# Nanobody mutations at the interface with the lysis inhibition regulator

Target, the lysis inhibition regulator: MTLRALAAILFAATLISPVSAEEANFEQYADGAMVVYSKFKEPSKEESERFFSFIKQKWAASSCTTQCTEEGVHAGKQYVSLTKVKLENEI

Starting nanobody binder, numbered sequentially: QLQLVESGGGLVQAGGSMRLSCAASGSISNYAIGWHRQAPGKQRELVAAISGSKTRYDDSVKGRFTISRDNTKNTVYLQMNSLKVEDTAVYYCARYYTLYSPEPDYWGQGTQVTVSS

A model of the two together, with the target as the first chain:
Amino acid sequence: MTLRALAAILFAATLISPVSAEEANFEQYADGAMVVYSKFKEPSKEESERFFSFIKQKWAASSCTTQCTEEGVHAGKQYVSLTKVKLENEI
Amino acid sequence: QLQLVESGGGLVQAGGSMRLSCAASGSISNYAIGWHRQAPGKQRELVAAISGSKTRYDDSVKGRFTISRDNTKNTVYLQMNSLKVEDTAVYYCARYYTLYSPEPDYWGQGTQVTVSS
């Protein structure tokens, strides 16, 4: 399989799932992670990219079907604990 | 799936004012929102963006345009004052995870703004 065929397969896979509970669960998970991200004190571009790579990896390992927003908050808090990123006065 | 709906566009005389609205069907309060515009024959360009309390503007609109957000209405606004003919474009709102995200995950359909001399 060529590099171009792999990219095409990925796009095709997204096209064959017009209604997906998994997409809705990811939206909830992302919403939870964004609550935590909103508390970062002036995050750089590099910090933001590291955060989203982390969240995507945690999502890939997730099995949530309920309370995905809480799982996303938990993932965001795990990032903060591991990296010690600076936060605003609210968390 | 999130939907973004722009409104408030139309015809206005140069020197006039207009306010655009971007209403969202889902969460935007913790995301970055950008207003873009595309003039005929030109590429779409970022005009203003808001993330939390931080705002950013293209130099061509600083002092004339103001982006704001009302999280209770899940809506972002673009107040446009001292309009010029060169502001004529289709205006789009878009949601990003952050101000640094390379691509939005959602676009609106756009609203036409036409500034006549």

All structures and effects reported here came from computational predictions of the interface, not from measurements.

## CDR3 and the neighbouring loops

When the binder's CDR3 received Y96L and Y97F, predicted binding worsened. Position 96 made no stable target contact with either residue. F97 kept the tyrosine's packing against target M34 and F52 and added F26 and A30, but binder Y100 lost its hydrogen bond to the backbone of target P43. Broader hydrophobic contact was therefore not enough to improve the design.

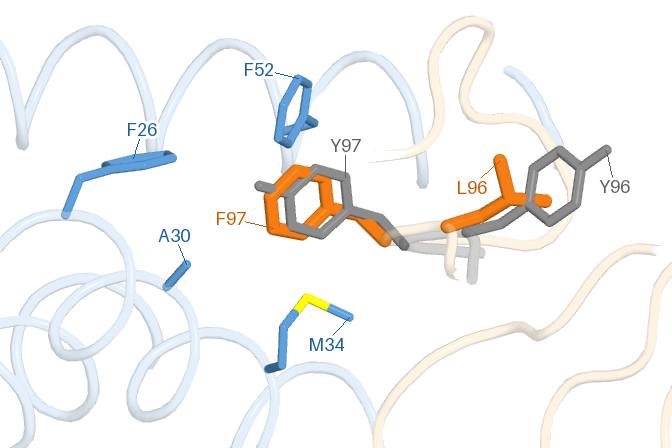
Y97F and Y96L, with old side chains in gray, new ones in orange and target F26, A30, M34 and F52 in blue. Throughout, dashed lines are the polar contacts of just the one model drawn; the text follows the consensus of the predictions, so the two can differ.

The Y96S variant was predicted to bind more weakly than the starting design. Neither residue contacted the target steadily, yet binder Y100 again lost its hydrogen bond, while binder Y97 and T98 gained packing on target A30 and S48, respectively. The large ring at position 96 may have acted indirectly by supporting the loop.

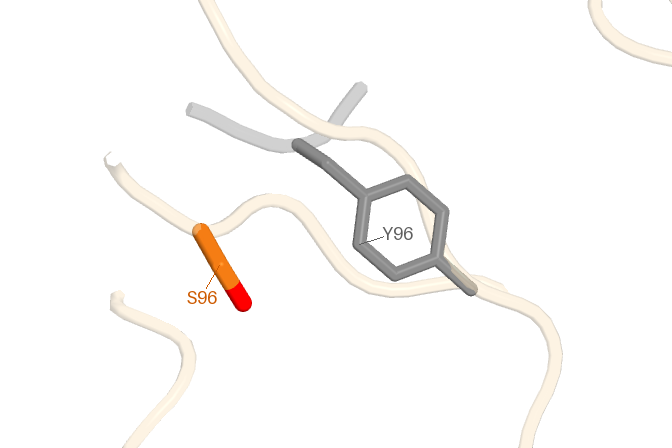
Y96S, with no target residue close enough to be drawn.

With Y100R, the modelled binder appeared to hold the target far less tightly. The CDR3 tyrosine had hydrogen-bonded to the target P43 backbone and lain against S44 and K45, whereas the variant could not be placed reliably. Arginine probably suited this site poorly because it removed the ring and brought a positive charge near target K45.

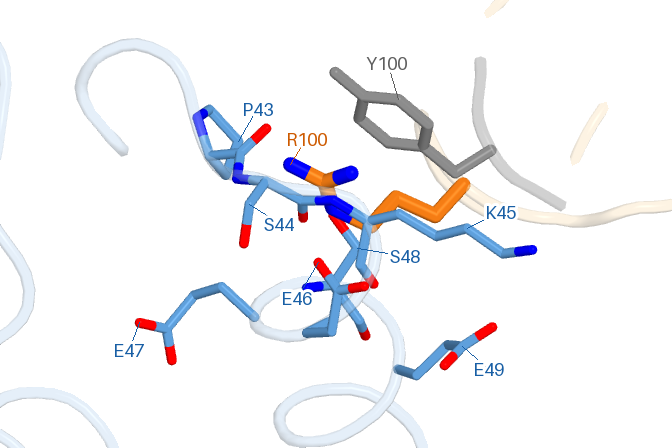
Y100R beside target residues P43 through E49.

For K54N with R95N, computed binding fell sharply. Binder K54 in CDR2 had only grazed target E42, but R95 in CDR3 had formed a salt bridge with target E27. No dependable binding arrangement emerged. A neutral asparagine could not replace that charge pair, a plausible cause, although neither mutation was tested alone.

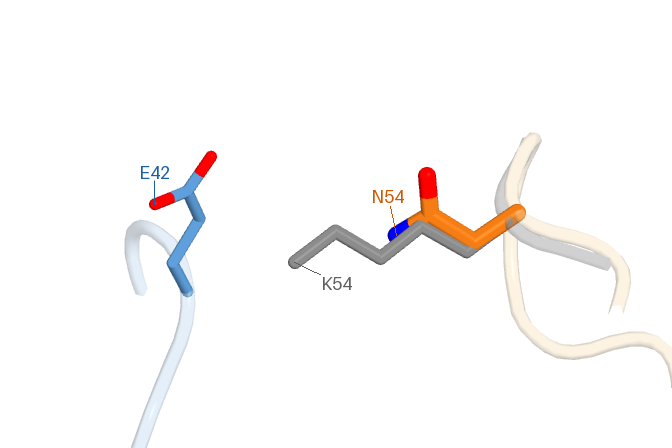
K54N near target E42.

The variant carrying S27D and R95M was predicted to bind much more weakly than the starting design. Binder S27 in CDR1 had lightly touched target D31, so aspartate may have introduced repulsion there. Methionine kept much of the length of binder R95 but lacked the charge that paired with target E27. The variant's position on the target was uncertain.

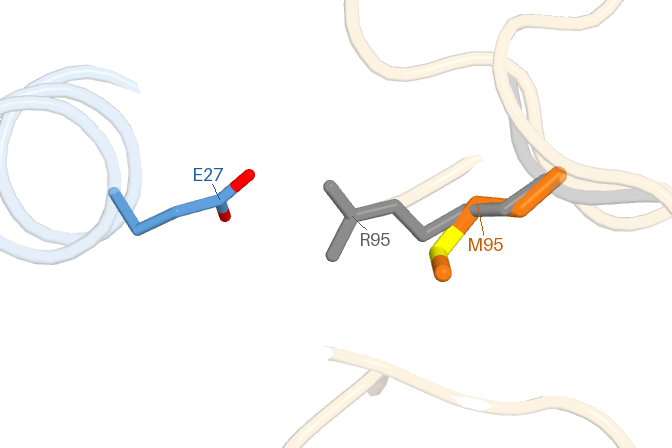
R95M near target E27.

With Y100W, the binder appeared to bind less tightly in the prediction. Tryptophan still packed against target K45 but lost the S44 contact and the hydrogen bond to the P43 backbone. An aromatic ring apparently preserved part of the fit, while the full interaction seemed to need tyrosine's shape or hydroxyl.

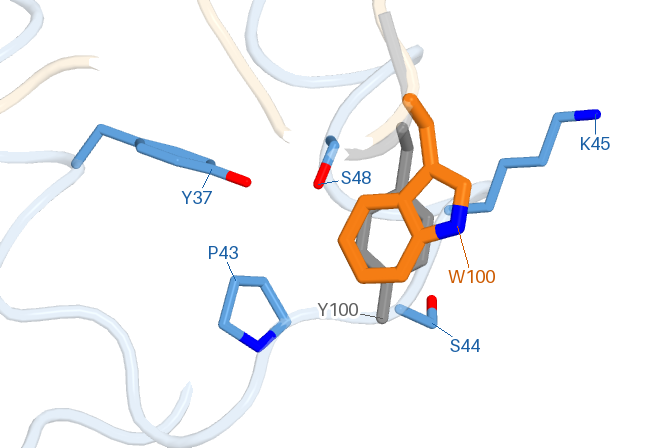
Y100W with target Y37, P43, S44, K45 and S48.

When K54Y was combined with T98N, predicted binding became far worse. Binder T98 in CDR3 had rested against target Y37 and F52, while binder K54 had made only marginal contact. The new complex was too uncertain to interpret. Asparagine lacks threonine's methyl group and may have suited the aromatic patch poorly, though the bulky tyrosine at 54 could also have contributed.

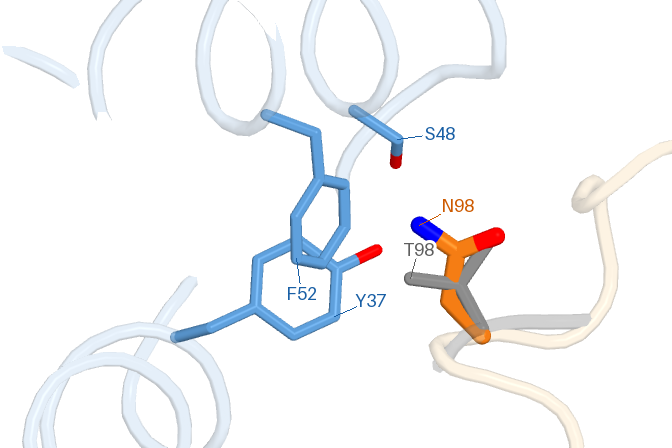
T98N with target Y37, S48 and F52.

Relative to the starting design, the variant with R95N and Y97D had much weaker computed binding. It replaced both the binder's salt-bridge partner for target E27 and the ring that covered target M34 and F52, and no reliable pose resulted. Aspartate was probably a poor match for a hydrophobic patch bordered by an acidic residue.

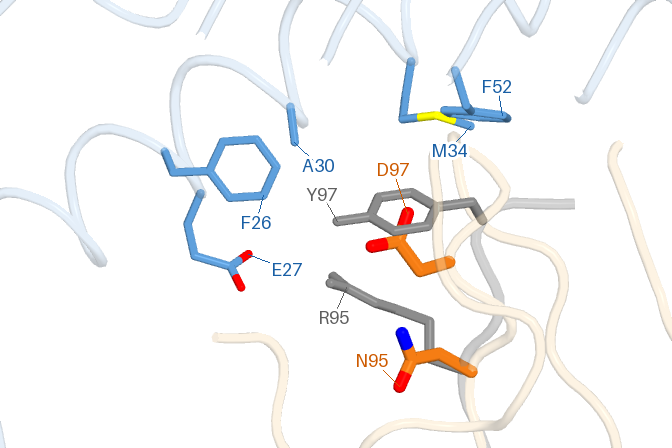
Y97D and R95N with target F26, E27, A30, M34 and F52.

With D105A in CDR3, the modelled binder appeared to bind more tightly. Neither residue touched the target steadily, but nearby contacts changed. Binder Y97 gained a hydrogen bond to target E27 and lost its packing on M34. Binder T98 and Y100 both gained contact with target S48, while Y100 gave up its bond to target P43. Removing a negative charge may have eased the approach to an acidic surface or let the loop settle differently. D105A was carried forward.

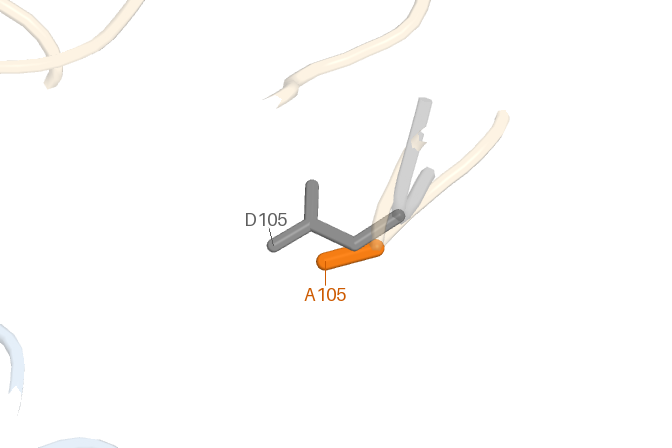
D105A, with no target residue close enough to be drawn.

## CDR1 and CDR2 along the target helix

When Y31N and S51V were added, predicted binding improved. In CDR1, Y31 had hydrogen-bonded to target D31 and packed against M34, both of which N31 only brushed. In CDR2, valine reached target Y37 and S38, where serine had made no lasting contact. Binder S53 gained a hydrogen bond to target E88, and binder K54 bonded to the backbone of target S38 and F40. A smaller CDR1 residue and a nonpolar CDR2 residue may together have shifted contact toward CDR2. Both were retained.

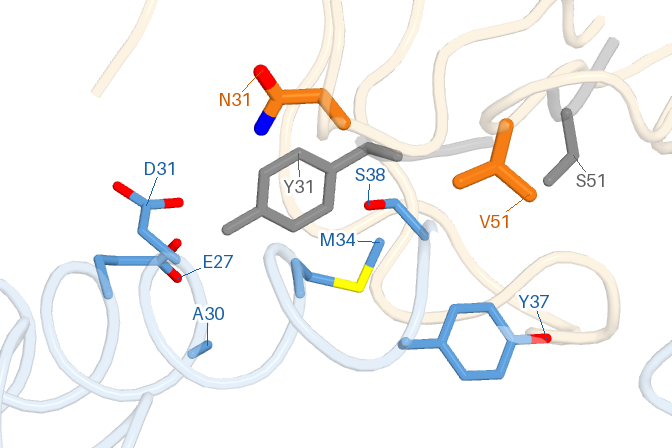
Y31N and S51V with target residues including D31, M34, Y37 and S38.

The variant with G52N and S53G in CDR2 was predicted to bind more tightly than the best design so far. Binder G52 had scarcely reached target S38, whereas the new asparagine hydrogen-bonded to the backbone of target M34. G53 lost the serine's bond to target E88. In CDR1, N30 lost contacts, but S27 now packed against target A24 and E27, and binder A32 against target M34. Glycine's flexibility may have helped position its polar neighbour. Both mutations were carried forward.

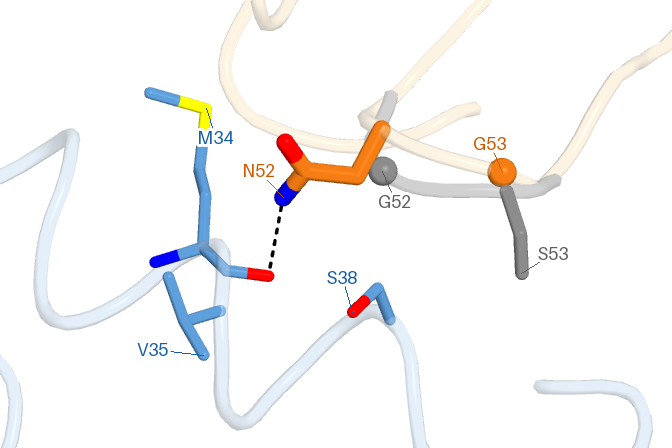
G52N and S53G with target M34, V35 and S38.

## Contact residues and their supporting loops

With I33M in CDR1 and P104G in CDR3, the binder appeared to bind far less tightly in the model. Neither original residue had contacted the target consistently, and the variant had no well-defined placement. Direct contacts did not explain the loss, which may have reflected altered loop structure.

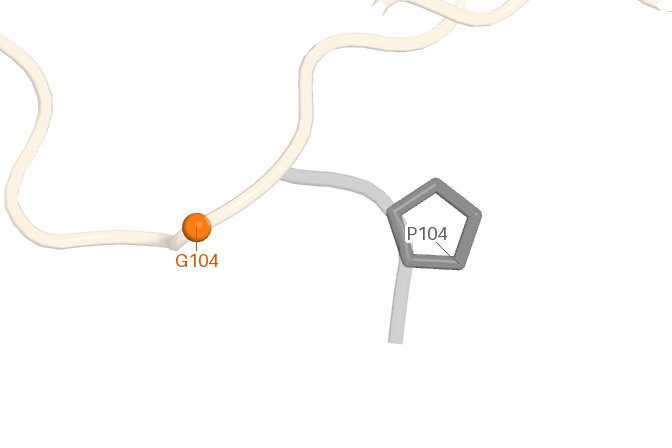
P104G, with no target residue close enough to be drawn.

For N31Q with Y96G, predicted binding dropped steeply. Binder N31 and Y96 had grazed target D31 and M34, respectively, and neither replacement made steady contact. Binder S27 and A32 also lost their packing on the target. The longer glutamine may have displaced CDR1, or removal of the ring may have loosened CDR3, consistent with the earlier losses when Y96 was replaced.

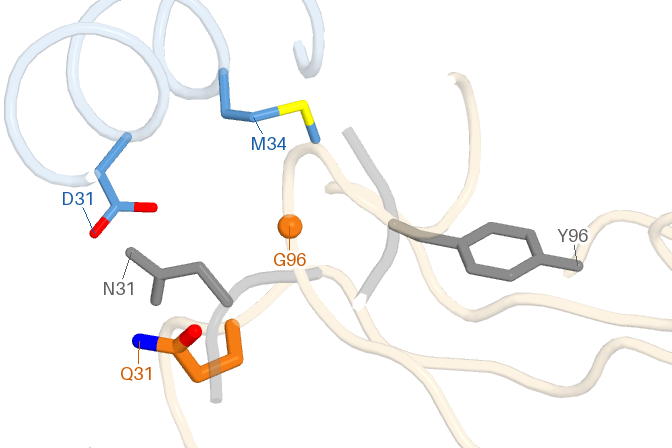
N31Q and Y96G with target D31 and M34.

Against the best design so far, the variant with K54D and Y106L had far weaker computed binding. Binder K54 had by now come to pack on target S38, hydrogen-bond to the F40 backbone and form a salt bridge with E88. Binder Y106 in CDR3 had only skimmed target E23 and E27. The variant's contacts could not be assigned, but charge reversal beside target E88 seemed the likelier cause.

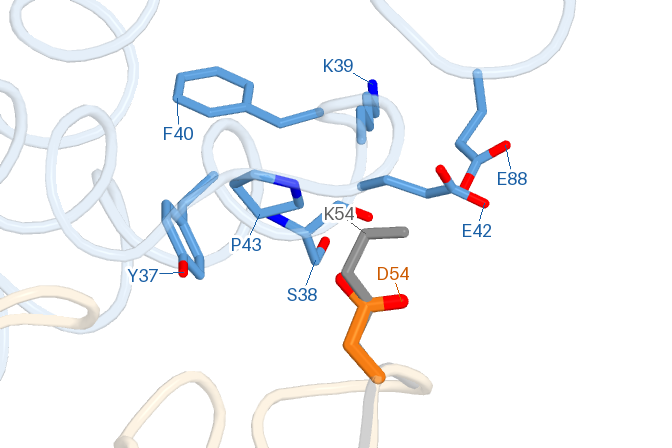
K54D with target residues including S38, F40, E42 and E88.

With A32M and Y100S, the binder was expected to hold the target much less tightly. Binder A32 had fitted against target M34, and binder Y100 against target S44, K45 and S48. No trustworthy complex was obtained. Methionine may have crowded the first site, while serine was probably too small to cover the second.

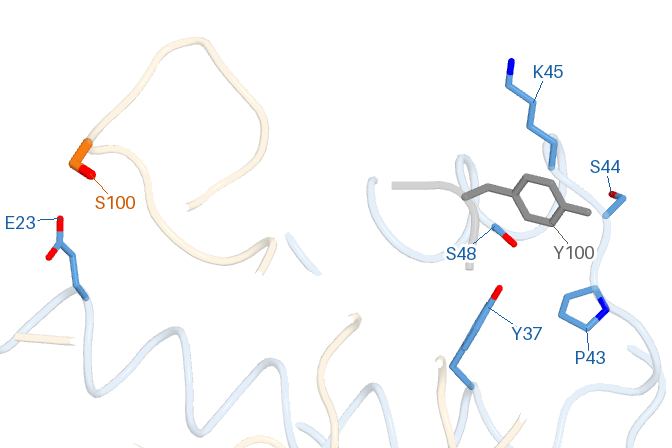
Y100S with target residues including P43, S44, K45 and S48.

When Y97L and Y106K were introduced, modelled binding worsened greatly. Binder Y97 had packed against target F26, E27, A30, M34 and F52 and hydrogen-bonded to E27, whereas binder Y106 had been peripheral. The variant's orientation was unresolved. Leucine offered neither a broad ring nor a hydroxyl, which may explain the loss, although the lysine's effect was not separated.

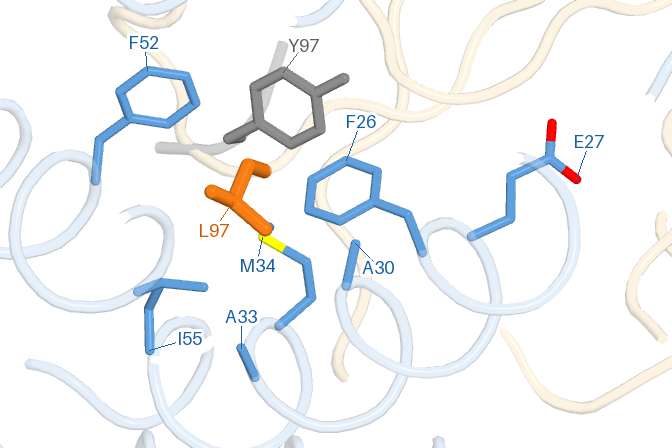
Y97L with target residues including F26, E27, A30, M34 and F52.

The variant with the reversions N31Y and V51S was predicted to bind far more weakly than the best design so far. Binder Y31 recovered its hydrogen bonds to target D31 and its packing on M34, but S51 lost the valine's contacts with target M34 and Y37. The binder shifted, and its S27 and A32 lost their packing. The restored hydrogen bonds apparently came at the expense of the overall fit.

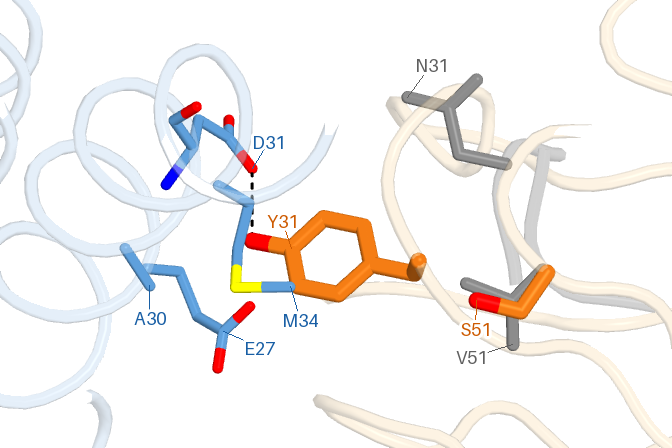
N31Y and V51S with target E27, A30, D31 and M34.

With P104G alone, the modelled binder appeared to bind far less tightly. The proline had made no stable target contact, yet the variant could not be positioned with confidence. This mutation was thus sufficient for a large loss without I33M. Proline restricts the backbone and glycine frees it, so P104 probably helped hold CDR3 in shape.

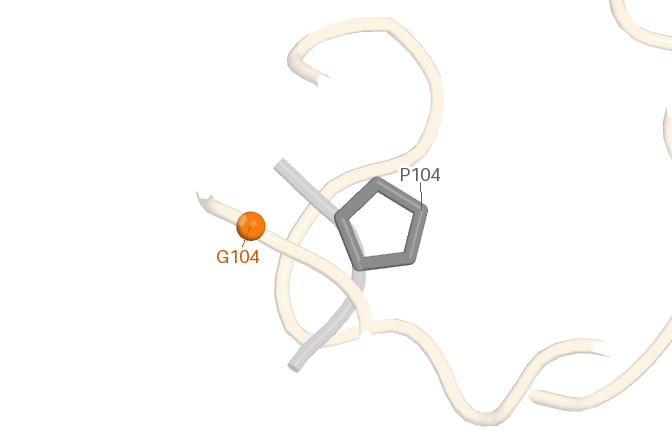
The single mutation P104G, with no target residue close enough to be drawn.

## The interface as a whole

The best design overall carried Y31N, S51V, G52N, S53G and D105A. It had a confidently modelled interface and was predicted to bind far better than the starting design.

Final sequence: QLQLVESGGGLVQAGGSMRLSCAASGSISNNAIGWHRQAPGKQRELVAAIVNGKTRYDDSVKGRFTISRDNTKNTVYLQMNSLKVEDTAVYYCARYYTLYSPEPAYWGQGTQVTVSS

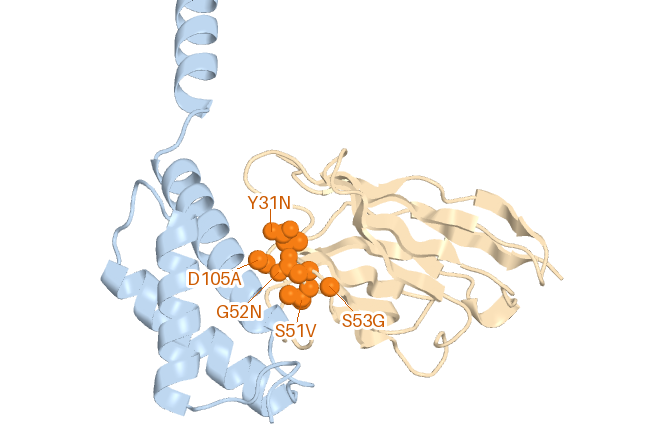
The final complex, with the target in pale blue, the binder in pale orange and side chains that differ from the start as orange spheres.

The predictions favored a binder that covered the target's hydrophobic helical surface and met the nearby acidic residues with positive charge. In CDR3, this meant tyrosine at 97 against target F26, A30, M34 and F52, threonine at 98 against target Y37 and S48, and tyrosine at 100 against target S44, K45 and S48. The backbone of binder L99 added a hydrogen bond to target Y37. Binder R95 paired with target E27 and D31, and binder K54 with target E88.

In CDR1 and CDR2, the predictions favored compact residues: N31 together with a nonpolar V51, and a hydrogen-bonding N52 together with G53. In this arrangement, binder S27, I28 and A32 lay against the target helix. Away from the main contacts, they favored a binder with tyrosine at 96, proline at 104 and alanine rather than aspartate at 105.

Designs fared worse in the predictions whenever their mutations included removing the binder's positive charge at 54 or 95, replacing its tyrosine at 96, 97 or 100, or putting glycine at 104. Several of these changes were tested only in pairs, so their individual contributions remained inferences.